# Nanobody replacements against an HPr domain-containing protein

The target is an HPr domain-containing protein from Eubacteriales: MIKVRIRLDRLDDLAELNAAATRMPFDIDLVSGWYVADAKSMVGLFGLDLSSPIRVDIYTDRHSAEPFLRYLRPMMVER

The starting nanobody, numbered sequentially along its chain: QVQLVESGGGLVQAGGSLRLSCAASGFTVSSADMHWYRQAPGKEREWVAAIYAIKGYLHYADSVKGRFTISRDNAKNTVYLQMNSLKPEDTAVYYCNVDLSEWDSDEGNYWGQGTQVTVSS

Predicted starting complex, target first:
Amino acid sequence: MIKVRIRLDRLDDLAELNAAATRMPFDIDLVSGWYVADAKSMVGLFGLDLSSPIRVDIYTDRHSAEPFLRYLRPMMVER
Amino acid sequence: QVQLVESGGGLVQAGGSLRLSCAASGFTVSSADMHWYRQAPGKEREWVAAIYAIKGYLHYADSVKGRFTISRDNAKNTVYLQMNSLKPEDTAVYYCNVDLSEWDSDEGNYWGQGTQVTVSS
């Protein structure tokens, strides 16, 4: 599995992230502090604290994850 | 000192079962995200299963879904991997892993020594 850190600047970014994650065939979680959300569940994403960087847990290999990593790359805070 | 010690590996016939144990010290397993990985000879280490600290959420690799179950016993500070319907392709060294960092960092990433699982046809 792959872990990356991202910053989401706006709430509209959550809807776009949800749409991108839903197209992926693998599990994706967003983690902030003690809160875990399924990236494919829009309702769960509203509980995220956007004031801090968010950890993205991607449950596949790097090759399979590349389409989603490419989407995330402009938002990444630690390459 | 953070330590992870795997046990329960061995030789088993295809279709058989094994339960792996990961005894943890230096941290509380219920407060950490715990993983199982495996590495077959000549292959890269691959992720197998995860159990989250938060609510015990679970994830499995597609190759083991329905056959393997990750669990924890907080009283024993131990994580388990119940492996059923074993196949020769499950042959590998199995590693327990914890990442005590909230972020992807080598400083919070700990591995056990591994336990060998061999599945004969």

All structures and binding changes here are computed predictions, not laboratory measurements.

## Step 1: D104Y

Q: Consider D104Y. Is it predicted to raise, lower, or preserve binding?

A: Lower it. Asp104, in the binder's CDR3, rests against the target's Lys3, and with tyrosine the model finds no reliable binding arrangement. A bulky, neutral ring may suit this basic patch less well than a small acid. The starting design remains the running best.

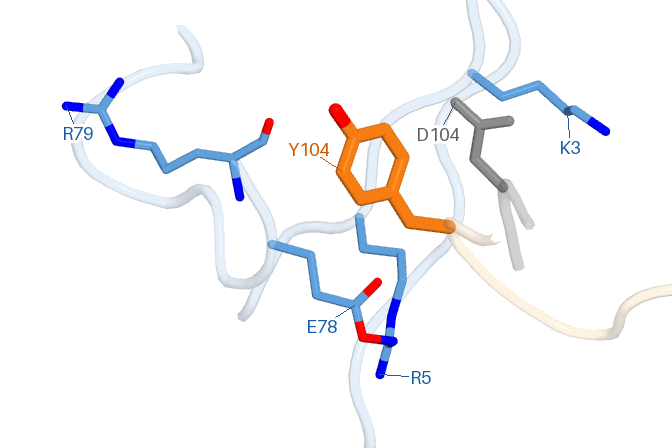
D104Y on the earlier pose near target Lys3, Arg5, Glu78 and Arg79, with the old side chain gray, the new one orange and target residues blue. These views use one predicted model apiece and draw its polar contacts as dashes; the discussion ignores those that don't recur across predictions.

## Step 2: S31A+D99E

Q: What is the expected affinity change for the S31A+D99E variant?

A: A decrease. Ser31 in CDR1 has no lasting target contact, while Asp99 in CDR3 forms a salt bridge with target Lys3. The variant cannot be placed with confidence. Glutamate's extra length may fit poorly, but neither replacement can be blamed alone, and both are dropped.

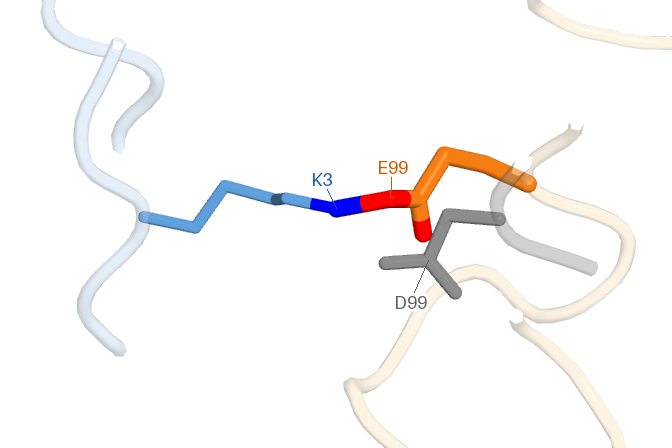
D99E beside target Lys3.

## Step 3: H59S

Q: Indicate whether H59S is predicted to raise, lower, or preserve binding.

A: It lowers it sharply and is discarded. The binder's His59, in CDR2, hydrogen-bonds to target Asp27 and Asp29 and lies against both, as well as target Tyr59. Serine is probably too short to span this group, and the variant's placement is uncertain.

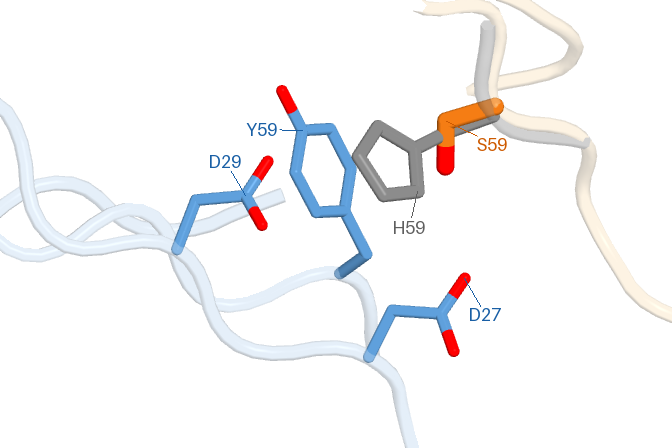
H59S on the earlier pose, with target Asp27, Asp29 and Tyr59.

## Step 4: A50W

Q: A50W: keep or toss, going by predicted binding?

A: Toss; predicted binding worsens greatly. Ala50 in CDR2 only grazes target Tyr59, which might look like room to fill. Yet tryptophan yields no dependable pose, suggesting that the gap is too small for its double ring.

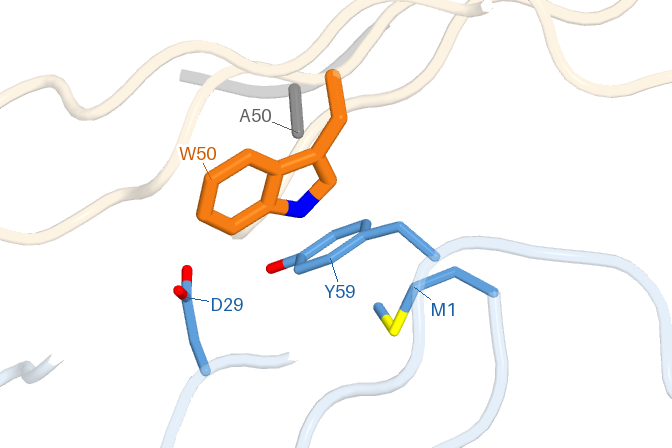
A50W with target Met1, Asp29 and Tyr59.

## Step 5: Y52F

Q: Consider Y52F. Does the model expect it to raise, lower, or preserve binding?

A: Lower it, by a wide margin. Tyr52 in CDR2 hydrogen-bonds to the target's Asp29, Asp57 and Tyr59, and packs against Asp29, Val36 and Tyr59. Phenylalanine lacks only the hydroxyl, yet the complex no longer models convincingly. The polar tip seems to matter more than the ring, and Tyr52 stays.

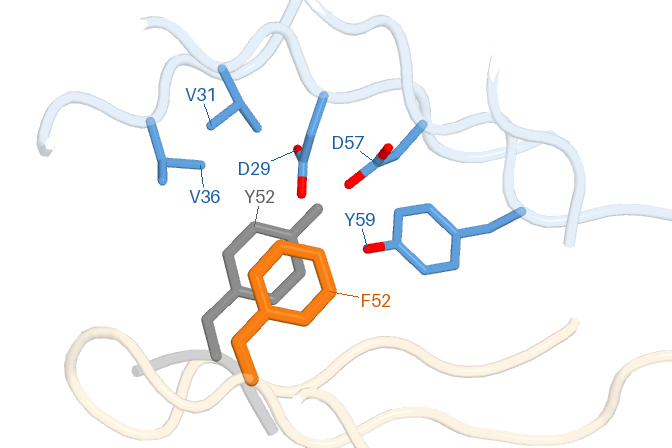
Y52F among target Asp29, Val31, Val36, Asp57 and Tyr59.

## Step 6: Y57D+S101D

Q: What affinity change is expected for Y57D+S101D?

A: An increase, making this the running best. In CDR2, the binder's Tyr57 lies against target Val36, which aspartate only brushes. In CDR3, neither Ser101 nor Asp101 holds a steady contact.

Elsewhere, binder Ala53 settles against target Trp34, while binder Ile54 leaves target Val36 and binder Asp104 leaves target Lys3. These contacts do not explain the gain, and the credit cannot be split between the replacements.

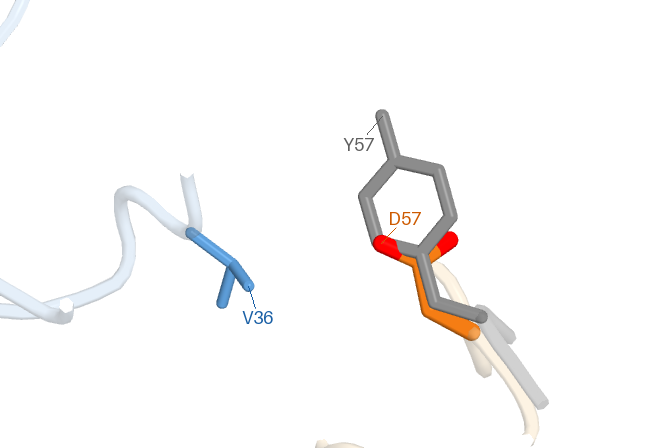
Y57D beside target Val36.

## Step 7: Y52H

Q: Indicate whether Y52H should raise, lower, or preserve modelled binding.

A: It lowers it and is not kept. In the running best, Tyr52 retains its three hydrogen bonds and also touches target Val31. Histidine can donate hydrogen bonds but may be too short to reach the same partners, and no clear pose emerges.

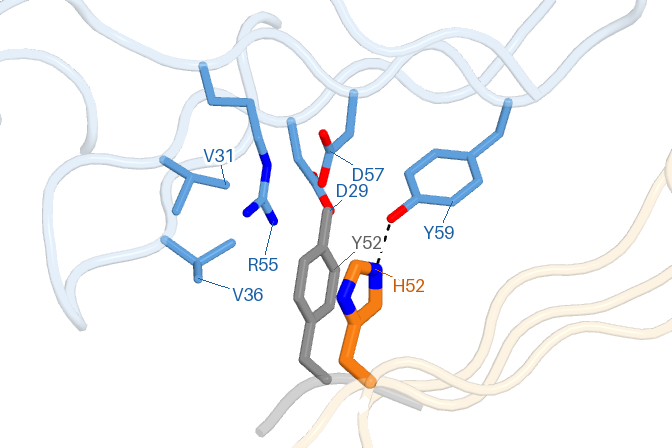
Y52H with target Asp29, Val31, Val36, Arg55, Asp57 and Tyr59.

## Step 8: Y52W

Q: Y52W: keep or toss, on predicted binding?

A: Toss; predicted binding falls steeply, and the model cannot settle on a complex. Tryptophan is broader than tyrosine and carries its donor on the side of the ring system. It probably cannot reach into the cluster of target Asp29, Asp57 and Tyr59 as the hydroxyl does.

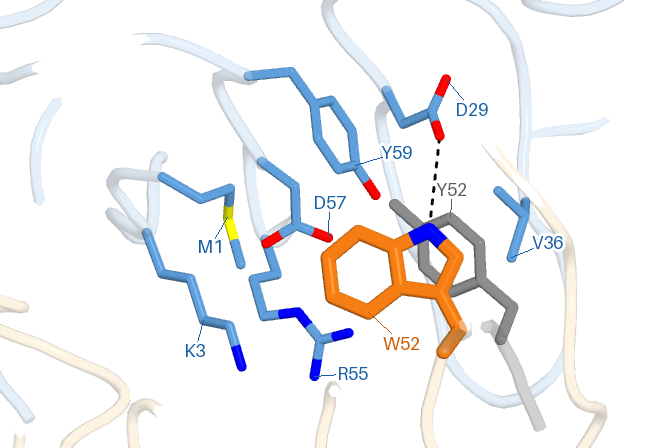
Y52W with target Met1, Lys3, Asp29, Val36, Arg55, Asp57 and Tyr59.

## Step 9: H59K

Q: Consider H59K. Is binding predicted to rise, fall, or hold?

A: Fall, and substantially, so His59 stays. It hydrogen-bonds to target Asp27 and Asp29, which makes a positive charge look attractive, but the lysine variant has no trustworthy pose. The site may need a compact ring that bridges both acids while lying against target Tyr59.

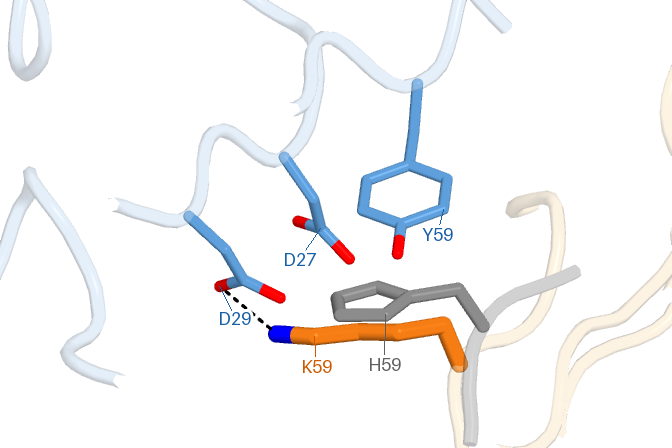
H59K on view with target Asp27, Asp29 and Tyr59.

## Step 10: W103F

Q: What is the expected affinity change for the W103F variant?

A: None to speak of. Trp103 in CDR3 packs against target Arg5 and Arg55, whereas phenylalanine keeps only Arg5. A smaller aromatic ring appears sufficient here, but it offers no advantage, so the running best retains tryptophan.

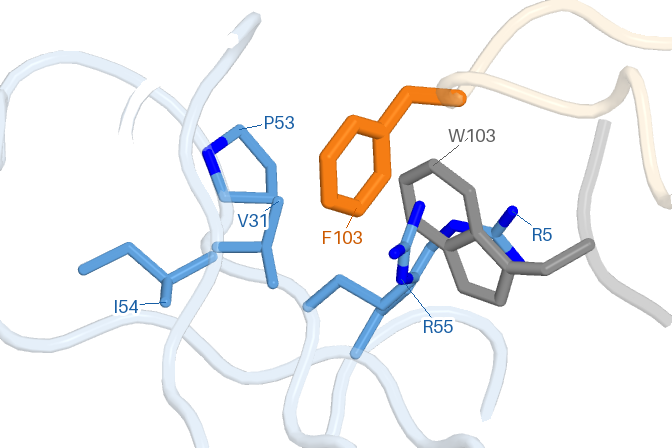
W103F, with the old binder laid onto the new pose, near target Arg5, Val31, Pro53, Ile54 and Arg55.

## Step 11: H59E

Q: Indicate whether H59E raises, lowers, or preserves predicted binding.

A: It lowers it severely and is rejected, with no convincing pose found. Glutamate would put a negative charge where histidine bonds to target Asp27 and Asp29, so repulsion is plausible. Since serine and lysine also fare badly, losing histidine's shape and bonding pattern is the likelier common cause.

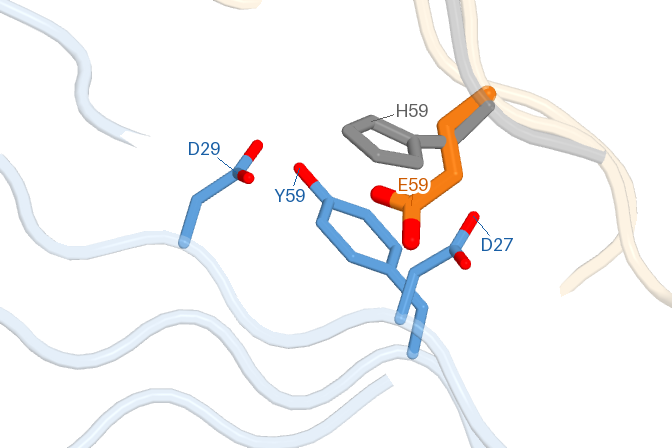
H59E on the earlier pose, with target Asp27, Asp29 and Tyr59.

## Step 12: E102D

Q: E102D: keep or toss, as far as predicted binding goes?

A: Keep; predicted binding improves, giving a new running best. Glu102 in CDR3 has no stable contact at this stage. Asp102 forms salt bridges with target Arg5 and Arg55, plus a backbone hydrogen bond to Arg5. Binder Trp103 also gains packing against target Val77 and Arg79. With charge unchanged, the shorter side chain probably positions the acid better.

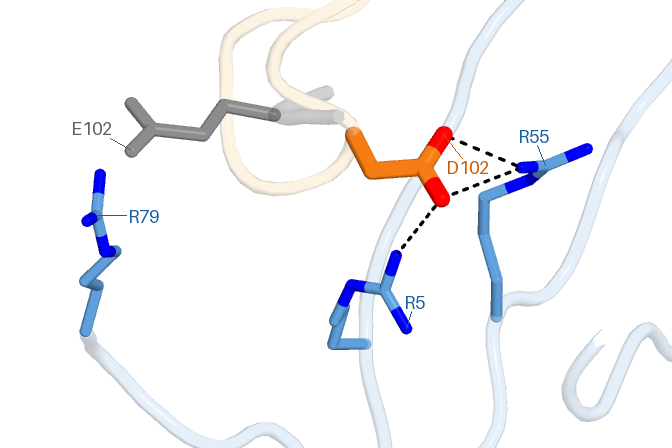
E102D with target Arg5, Arg55 and Arg79.

## Step 13: D101P

Q: Consider D101P. Is it expected to raise, lower, or preserve binding?

A: Lower it greatly, so Asp101 stays. In the running best, this CDR3 residue now forms a salt bridge with target Arg79, while proline makes no sustained contact. The binder shifts, breaking its Asp102 bridge to target Arg55 and its Ala50 packing on target Tyr59. Both the lost charge and proline's rigid backbone may contribute.

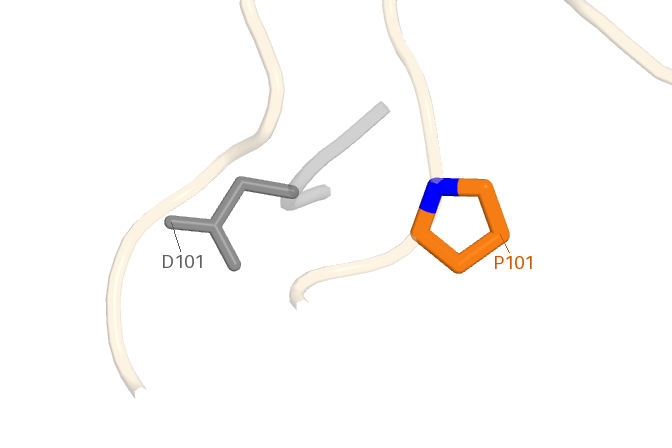
D101P, with the old binder laid onto the new pose and no target residue near enough to draw.

## Step 14: A53L

Q: What change in affinity is expected for A53L?

A: A large decrease, and the replacement is dropped. Ala53 in CDR2 sits against target Trp34. Leucine offers more hydrophobic surface, but the variant lacks a credible pose, suggesting there is room for little more than a methyl group.

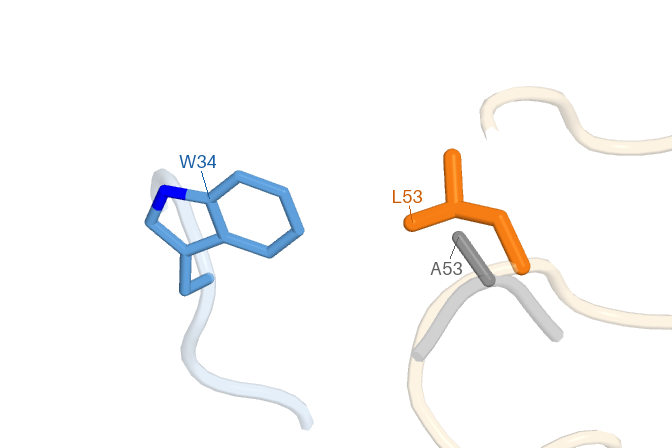
A53L beside target Trp34.

## Step 15: Y52K

Q: Indicate whether Y52K is predicted to raise, lower, or preserve binding.

A: It raises it and becomes the running best. Lys52 turns tyrosine's hydrogen bonds with target Asp29 and Asp57 into salt bridges and keeps the hydrogen bond to target Tyr59. It gives up packing on target Val31, Val36 and Tyr59, and sits near the like-charged target Arg55.

The charge pairing apparently outweighs those costs. Tyrosine and lysine both carry a donor at the end of a long side chain, which phenylalanine, histidine and tryptophan do not match.

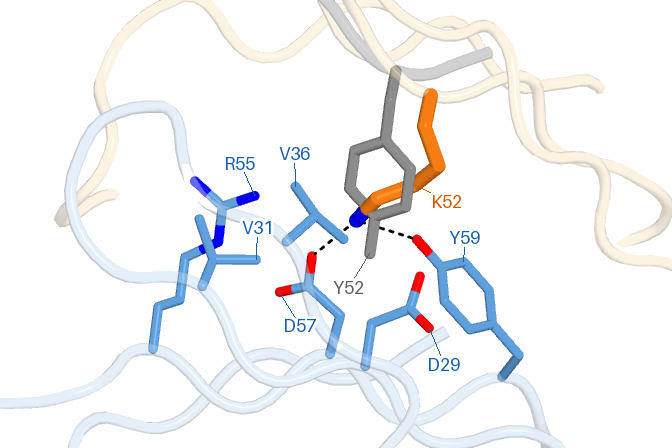
Y52K among target Asp29, Val31, Val36, Arg55, Asp57 and Tyr59.

## Step 16: D99N

Q: D99N: keep or toss, judging by predicted binding?

A: Keep; predicted binding improves. Asp99 in CDR3 packs against target Lys3 and forms a salt bridge with it, whereas Asn99 makes only glancing contact. Binder Asp104 takes over, packing against Lys3 and bridging to both Lys3 and target Arg5. Framework Tyr37 loses a hydrogen bond to the backbone of target Met1. Neutralizing one acid may let another take a better position.

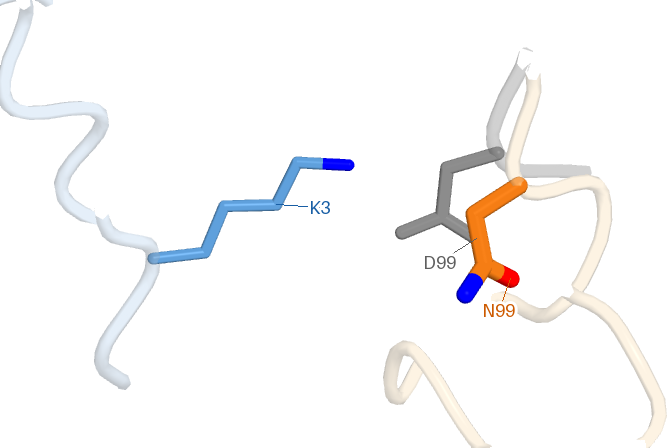
D99N beside target Lys3.

## The resulting design

The best design overall carries Y52K+Y57D+D99N+S101D+E102D. Its interface is modelled with confidence, and its predicted binding is far better than that of the start.

Its sequence: QVQLVESGGGLVQAGGSLRLSCAASGFTVSSADMHWYRQAPGKEREWVAAIKAIKGDLHYADSVKGRFTISRDNAKNTVYLQMNSLKPEDTAVYYCNVNLDDWDSDEGNYWGQGTQVTVSS

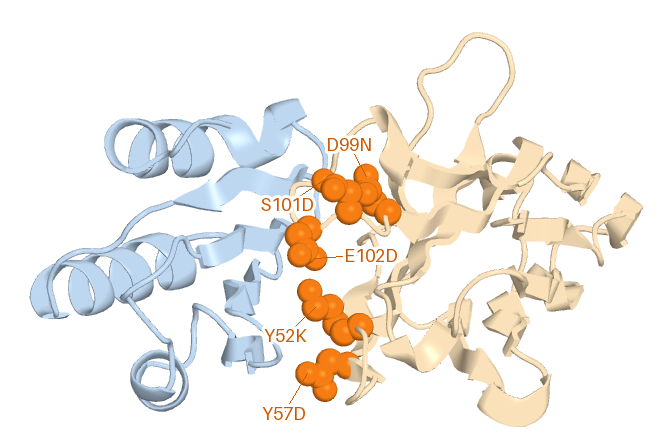
The whole final complex, with the target pale blue, the binder pale orange and side chains that differ from the start as orange spheres.

## What this target wants from a binder

At the target's acidic patch of Asp27, Asp29 and Asp57, the predictions favor precisely placed donors from CDR2. Binder position 52 does best with lysine, followed by tyrosine, and binder position 59 favors histidine over every alternative tried.

At the target's basic patch, they favor short acids from CDR3: Asp101 pairs with target Arg79, and Asp104 with target Lys3 and Arg5. Asp102 is preferred to glutamate, although its backbone bond to target Arg5 is its only contact in the final model. Position 103 accepts tryptophan or phenylalanine against that arginine. More acid is not always better, since neutral asparagine is favored at binder position 99.

Supporting contacts, never varied, come from binder Asp33 on target Arg55, His35 and Trp47 on target Met1, and Ile54 on target Trp34.

The predictions argue against bulky residues at binder positions 50 and 53, phenylalanine, histidine or tryptophan at 52, proline at 101 and tyrosine at 104.